The target is a tetratricopeptide repeat-containing protein from Ekhidna.

Target sequence: MRKNLFILFTALCSITVLANGQFEKAMGKNIPAMFTAETPEALQGVINQLNRIGEAETNRWEPYYYIAFGYIRMSDMHENGEEKDRFLDLALEAVEKAENIKPNDSELEAMRGYVHMMRLVVDPATRGMKYSGMAFASFQKAVQLDPTNPRAHYLLGRMQYGTAQFMGAGDGGACESFANAKALFAEEENADNPLAPTWGNETNNEVISMICEKGGE

Starting minibinder: MSIEEIAEKMVKKAVKYAKNEEELKQLVYFEFLSFVINNYDPEEIKELRKFLKKKLKEYFEKRE

The predicted pose of the binder on its target:
Amino acid sequence: MRKNLFILFTALCSITVLANGQFEKAMGKNIPAMFTAETPEALQGVINQLNRIGEAETNRWEPYYYIAFGYIRMSDMHENGEEKDRFLDLALEAVEKAENIKPNDSELEAMRGYVHMMRLVVDPATRGMKYSGMAFASFQKAVQLDPTNPRAHYLLGRMQYGTAQFMGAGDGGACESFANAKALFAEEENADNPLAPTWGNETNNEVISMICEKGGE
Amino acid sequence: MSIEEIAEKMVKKAVKYAKNEEELKQLVYFEFLSFVINNYDPEEIKELRKFLKKKLKEYFEKRE
Repeated sequence: MRKNLFILFTALCSITVLANGQFEKAMGKNIPAMFTAETPEALQGVINQLNRIGEAETNRWEPYYYIAFGYIRMSDMHENGEEKDRFLDLALEAVEKAENIKPNDSELEAMRGYVHMMRLVVDPATRGMKYSGMAFASFQKAVQLDPTNPRAHYLLGRMQYGTAQFMGAGDGGACESFANAKALFAEEENADNPLAPTWGNETNNEVISMICEKGGE
Repeated sequence: MSIEEIAEKMVKKAVKYAKNEEELKQLVYFEFLSFVINNYDPEEIKELRKFLKKKLKEYFEKRE
């Protein structure tokens, strides 16, 4: 009985390891492809691959996180507002699927805020008050959920800067947010989780260089 | 499209929906915020702000 039970336990561990190894390999291929796809057709193909991975690995949130990012990119690739909104609906749906697996997550809340921010961009004149409020709330919640999330600080900084610049009020605290993000990007490690989000560092450094290194406006 | 043309388009769009001066400024603010969300070049942002202020001033002067 003990020998047979040990054999069964070992076989289950072996199956789990193979499943995780195949998952990480498939994600490792598709995450870079999502960020580098240059046409709607190529990007949709990658999103479809990520969806198949998520359907096969129902306890993993990461496929849906990157599907959401992919659909934000799809929205940005189109000019028609109705098409942009259709892709943002799909992005929000992906965020919600990921939240069902991993609730109260800082990266997912930051992604939700990103969707709200892009919703504002589609029609600022009619949506600005509602969606700017929702984007700010999501980014602030993302910081509260994990103060070490550099993407949340970066995205919050982008909203702060836009508001302050319109008012002629300097950076509105944005440069502090970008500095926090920079320090956190430098401390960010993903050696044990290669699927964790890592984007934003280069853009945050560009923004600091352009906006924060002199003479407020 | 030039930054001045972008500013003109933004004000025209905001005028379409605004009911008063305060609302017009608010709607122009959201158009500006949308631009900054997509573009973080400080020279373009500064130029856009200048043209928006100019176009708003011209609009209000016509209504007097």

Nothing here was measured; every structure and outcome is a computed prediction.

The first variant put two acids into the binder, I37E in helix 2 and Y40D in the following loop. The starting design had no reliable docking position, so neither old residue had contacts to go by. Honestly, the double mutant looked like a step backward in the predictions. Its placement stayed uncertain too. Burying a charge is costly, which may have mattered, but neither swap was tested alone.

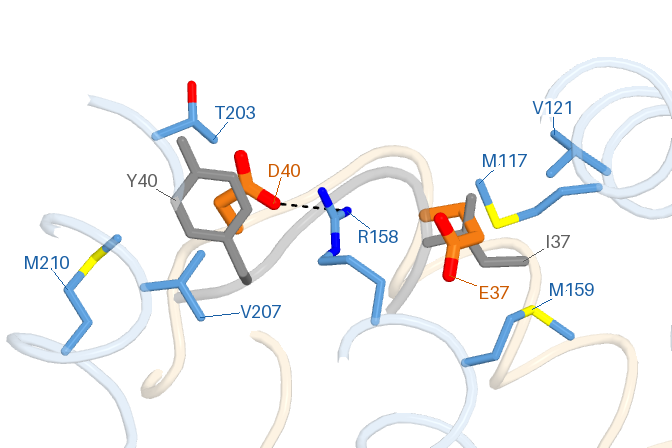
I37E and Y40D near target M117, R158, V207 and M210, with old side chains gray, new ones orange and target residues blue. Only one of the repeated predictions is pictured each time, with dashes for its possible hydrogen bonds; some don't hold up in repeat predictions, and the text doesn't count them.

Next came Y17N in helix 1 with P42V in helix 3, again without trustworthy contacts for the old residues. Applied to the starting design, the pair was predicted to be binding-neutral. There was still no convincing pose to interpret, and neither swap was kept.

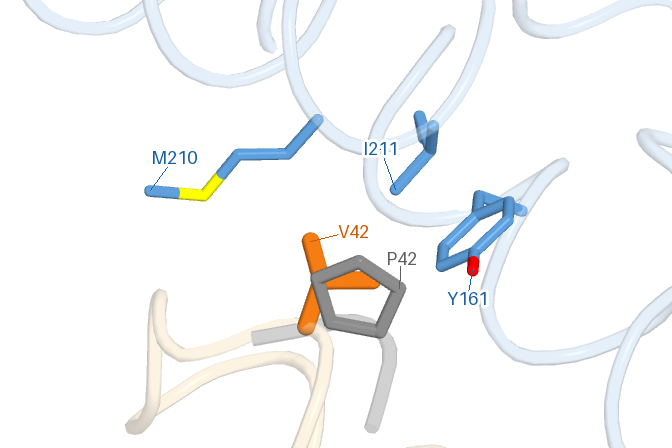
P42V with target Y161, M210 and I211.

L33I changed only the branching of a helix 2 side chain whose partners were unknown. Predicted verdict: a loss. Isoleucine branches next to the backbone and suits a helix less well than leucine, a possible reason that the uncertain pose could not confirm.

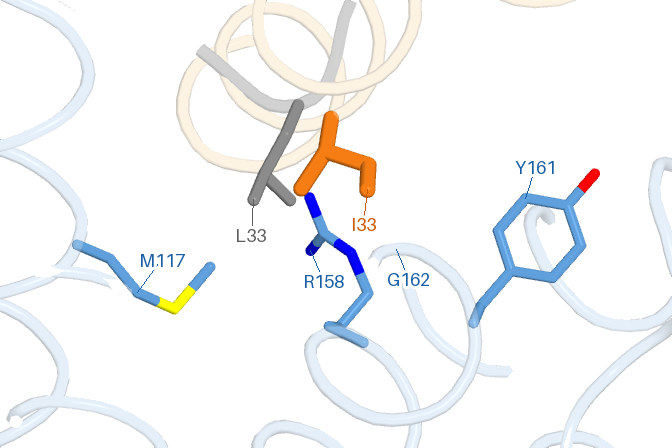
L33I with target M117, R158, Y161 and G162, the old binder overlaid on the new pose.

F32N in helix 2 and K46M in helix 3 removed an aromatic ring and a positive charge, neither with assignable contacts. Engineered into the starting design, they left predicted binding about where it was. The binder still did not settle on a site, so this said little about either position.

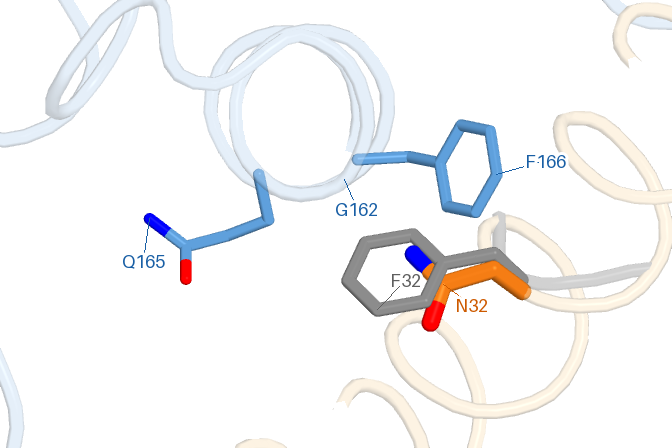
F32N with target G162, Q165 and F166.

The next variant combined L33V in helix 2 with R49F in helix 3, both positions without reliable contacts beforehand. Honestly, the double mutant looked like a step backward in predicted binding. Valine is also a poorer helix former than leucine, but with no clear pose the loss could not be assigned to either swap.

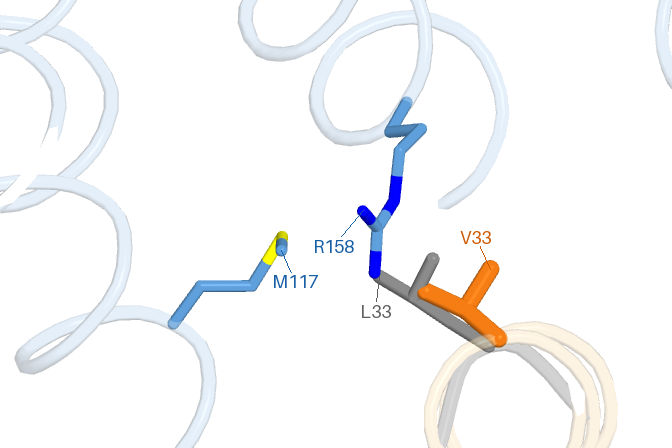
L33V with target M117 and R158, the old binder overlaid on the new pose.

S34L replaced a small polar residue in helix 2, with no established partner, by a larger hydrophobic one. Applied to the starting design, it was predicted to be binding-neutral. Extra greasy surface here did not produce a dependable pose, and the starting sequence remained the working design.

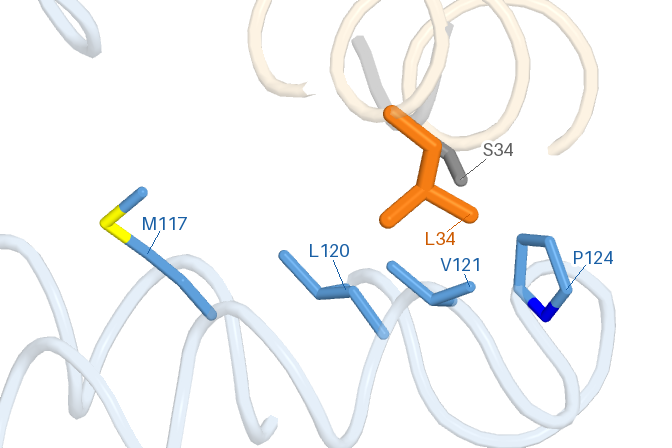
S34L with target M117, L120, V121 and P124.

L27F and I37L changed two hydrophobic residues of helix 2, neither with defined partners. Predicted verdict: a large gain, and this became the working design. Binder F27 rested on target A125, while binder L37 nestled against target M117, R158 and M159 and hydrogen bonded to R158 through its backbone. Leucine may fit that methionine-rich patch better and steady the helix, though the two swaps have to share the credit.

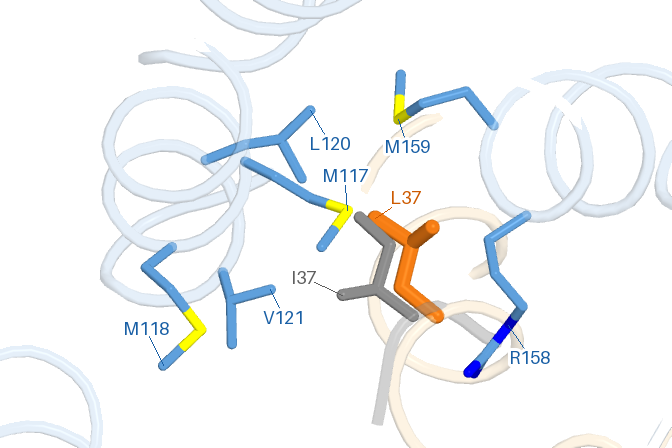
I37L with target M117, L120, V121, R158 and M159.

S34L was then tried in this background, where binder S34 sat against target P124. Engineered into the working design, it was predicted to loosen binding greatly. The well-defined pose disappeared. The helix probably passes too close to the target here to admit leucine, and the earlier test had no settled interface to disturb.

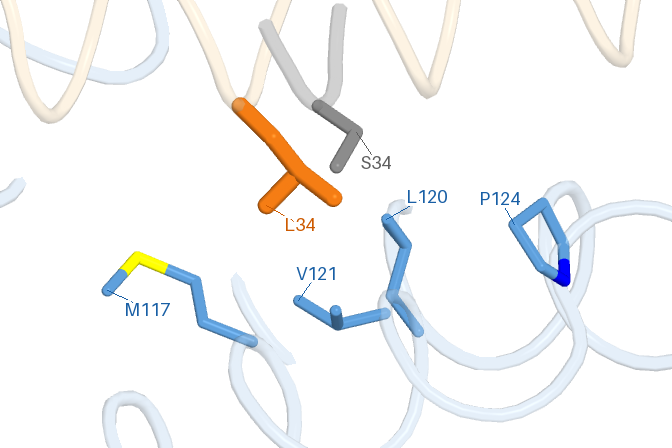
S34L in the new background, with target M117, L120, V121 and P124.

F30N replaced a helix 2 ring that lay across target P124, G128 and M129. Honestly, the mutant looked like a big step backward in predicted binding. The asparagine hydrogen bonded to the backbone of target P124 and A125 but no longer reached M129. Glycine leaves a shallow hollow that a ring can cover, and the new polar bonds apparently could not replace that packing.

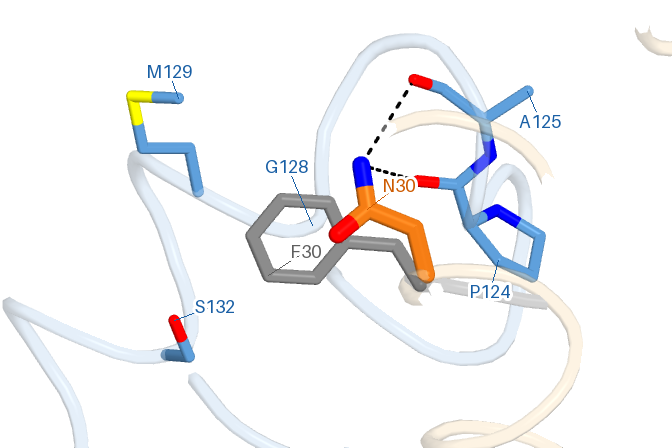
F30N with target P124, A125, G128 and M129.

F30Y added a hydroxyl to that same ring and came with Y40P. Binder Y40 had touched target R158, E206, V207, M210 and I211, with a hydrogen bond to E206. Applied to the working design, the pair was computed to be binding-neutral and was not kept. Binder Y30 retained the phenylalanine's partners, suggesting that the ring is what matters. Binder P40 touched only target M210 and I211, so its lost contacts were either dispensable here or offset by the other swap.

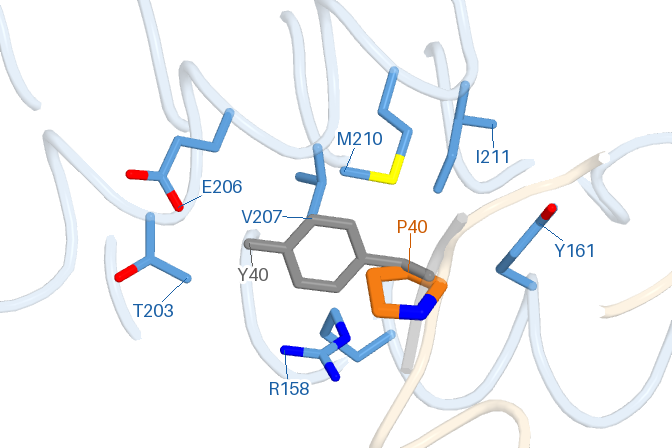
Y40P with target R158, E206, V207, M210 and I211.

Y29R put a charge in place of a helix 2 tyrosine that leaned on target F166. Predicted verdict: a heavy loss. The arginine still reached F166, but binder L33 lost touch with target T163. An aromatic partner for F166 may hold this stretch of helix in position better than a flexible, charged one.

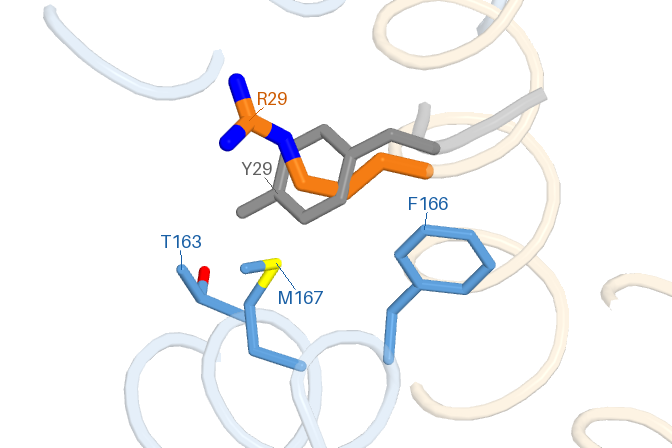
Y29R with target T163, F166 and M167.

R49Y replaced a helix 3 arginine that hydrogen bonded to both the backbone and side chain of target Q165. Built into the working design, it sharply weakened predicted binding. No credible pose remained. A rigid tyrosine probably cannot reproduce arginine's reach and its several hydrogen bond donors.

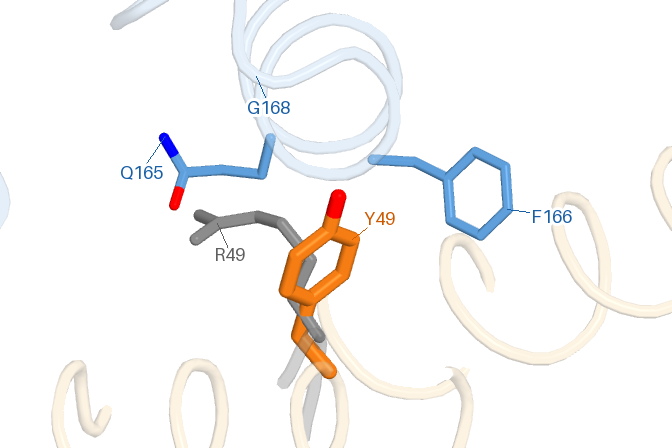
R49Y with target Q165, F166 and G168.

Y29N and R49S together shortened those binder partners of target F166 and Q165. Honestly, the modelled mutant looked like a major step backward. Binder N29 touched target T163, F166 and M167 and bonded to the T163 backbone, but binder S49 only grazed F166 and made no bond to Q165. Binder L33, L37 and L52 gained packing, while V36 lost target G162 and Y40 lost its bond to target E206. The new contacts seemingly could not make up for losing the ring, the arginine or both.

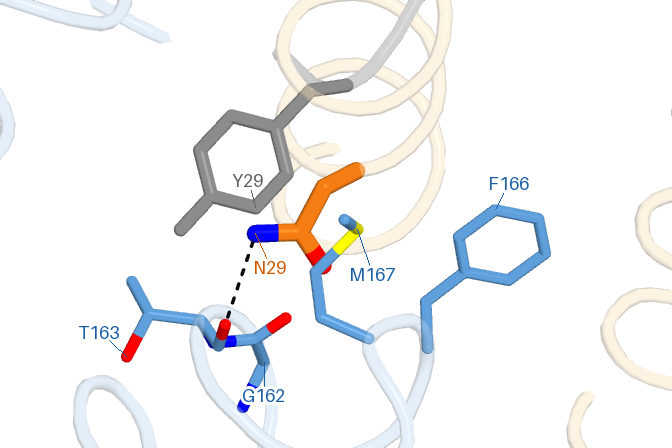
Y29N with target G162, T163, F166 and M167.

F30V was paired with P42I. The binder's ring had covered target P124, G128 and M129, and its proline had touched target M210. Applied to the working design, these swaps were predicted to strongly disfavor binding. The valine kept the ring's neighbors, while the isoleucine moved to target I211. Helix 1 picked up contacts with target A125 and T126, but binder L33 left target T163 and binder Y40 stopped packing against target E206. Valine may fill the hollow too poorly, although P42I could also be responsible.

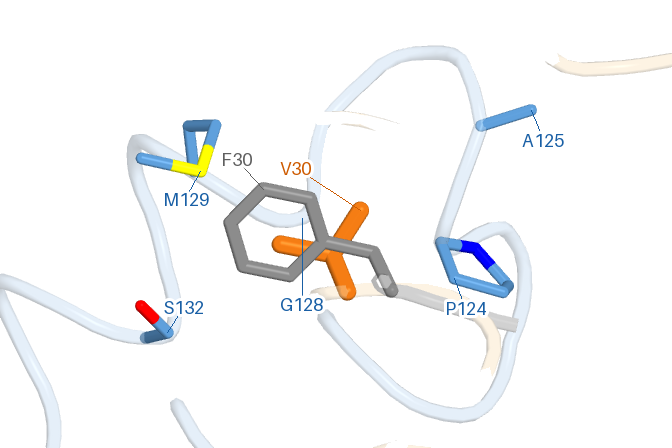
F30V with target P124, A125, G128 and M129.

V36K lengthened a helix 2 residue that sat snugly against target Y161 and G162. Computed verdict: a large loss. The binder no longer docked convincingly. Such a close approach likely leaves lysine neither room for its chain nor water for its charge.

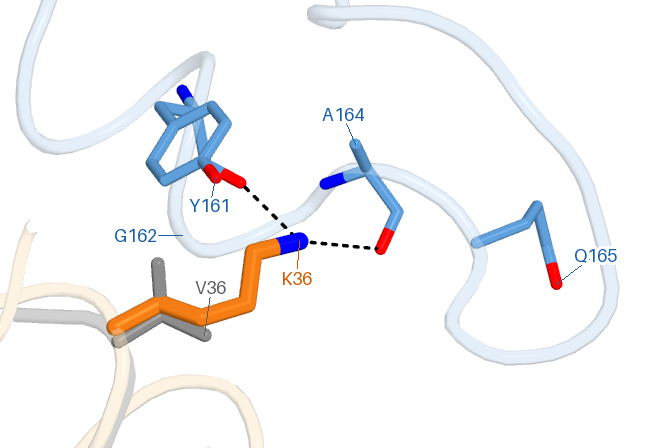
V36K with target Y161, G162, A164 and Q165.

L33K replaced the leucine lying against target G162 and T163. Engineered into the working design, it was expected to loosen binding substantially. The lysine kept both neighbors and hydrogen bonded to target S132 and T163, and binder Y17 and E31 gained contacts too. The contacts alone therefore do not explain the loss. Neutral hydroxyls probably repay too little of the cost of burying a charge.

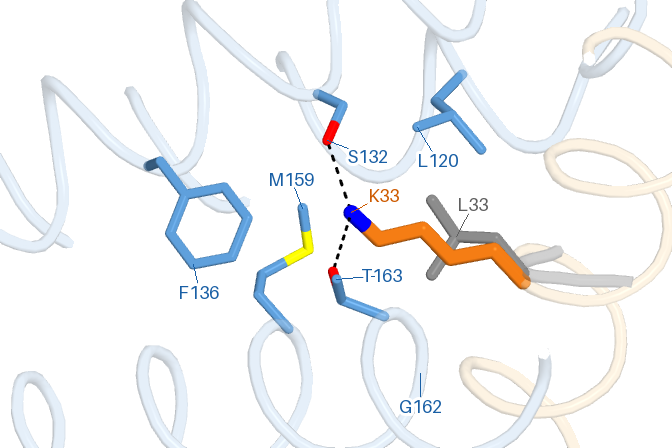
L33K with target L120, S132, M159, G162 and T163.

F32H put a smaller, more polar ring where helix 2 met target Q165 and F166. Honestly, the mutant looked like an improvement in predicted binding, and it became the working design. The histidine kept both partners. Binder F27 now also reached target T126, binder V36 reached target Q165, and binder Y29 bonded to the target T163 backbone. Binder E31 was no longer close to the like-charged target D123, though binder R49 gave up its bond to the Q165 side chain. Histidine may suit this partly polar spot and let the whole helix seat better.

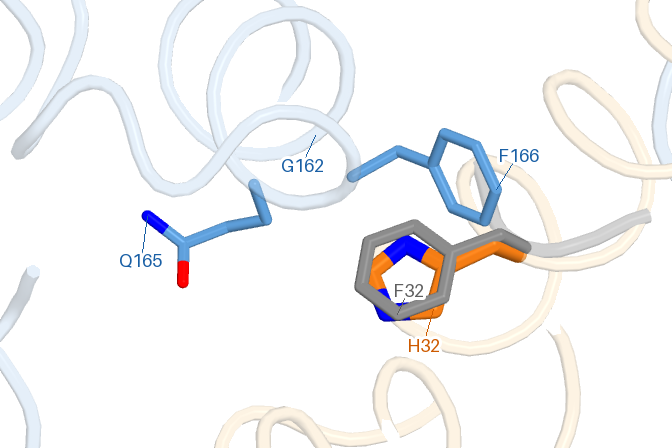
F32H with target G162, Q165 and F166.

K25Y in helix 2 was combined with Y40P. Binder K25 had no lasting target contact, whereas Y40 bonded to target E206 and lay against it, V207, M210 and I211. Applied to the working design, the pair was predicted to disfavor binding and was dropped. The new tyrosine found no steady partner, and the proline held only M210. Binder F27 lost target T126, Y29 lost its backbone bond, L33 lost target L120, and E31 again approached target D123. Losing the loop tyrosine may have unseated the helix, but Y40P had been tolerated alongside F30Y, so the background or the accompanying swap probably matters.

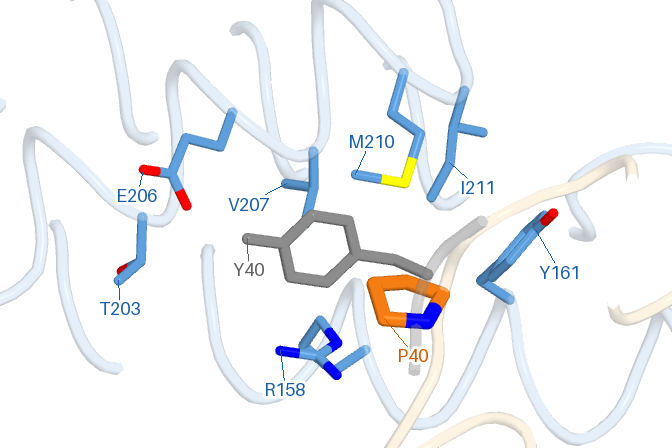
Y40P with target E206, V207, M210 and I211.

The best design overall carried L27F, F32H and I37L. It was predicted to bind far better than the start, with a confidently modelled interface.

Final sequence: MSIEEIAEKMVKKAVKYAKNEEELKQFVYFEHLSFVLNNYDPEEIKELRKFLKKKLKEYFEKRE

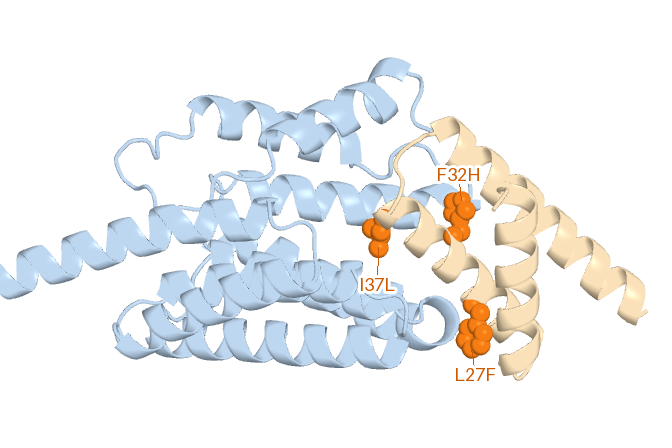
The whole final complex, with the target pale blue, the binder pale orange and side chains that differ from the start as orange spheres.

For this target, the predictions favored a mostly hydrophobic helix laid between target residues 117–129 and 158–166. They favored aromatic rings at binder position 29, against target F166, and at position 30, over target P124, G128 and M129, where tyrosine also seemed acceptable. Histidine beat phenylalanine at binder position 32, beside target Q165. Binder F27 on target A125 and T126 and binder L37 among target M117, V121, R158 and M159 were favored as a pair.

Along the closest approach, the predictions favored keeping the binder's leucine at 33, small serine at 34 and compact valine at 36. At the edges, binder R49 supplied a long hydrogen bond donor for the target Q165 backbone, and binder Y40 covered target E206, V207, M210 and I211, though the evidence for needing that tyrosine was mixed. The predictions argued against positive charges at binder positions 29, 33 and 36, bulk at 34, losing the ring at 30 and replacing R49. New hydrogen bonds did not rescue variants that gave up well-fitted hydrophobic side chains.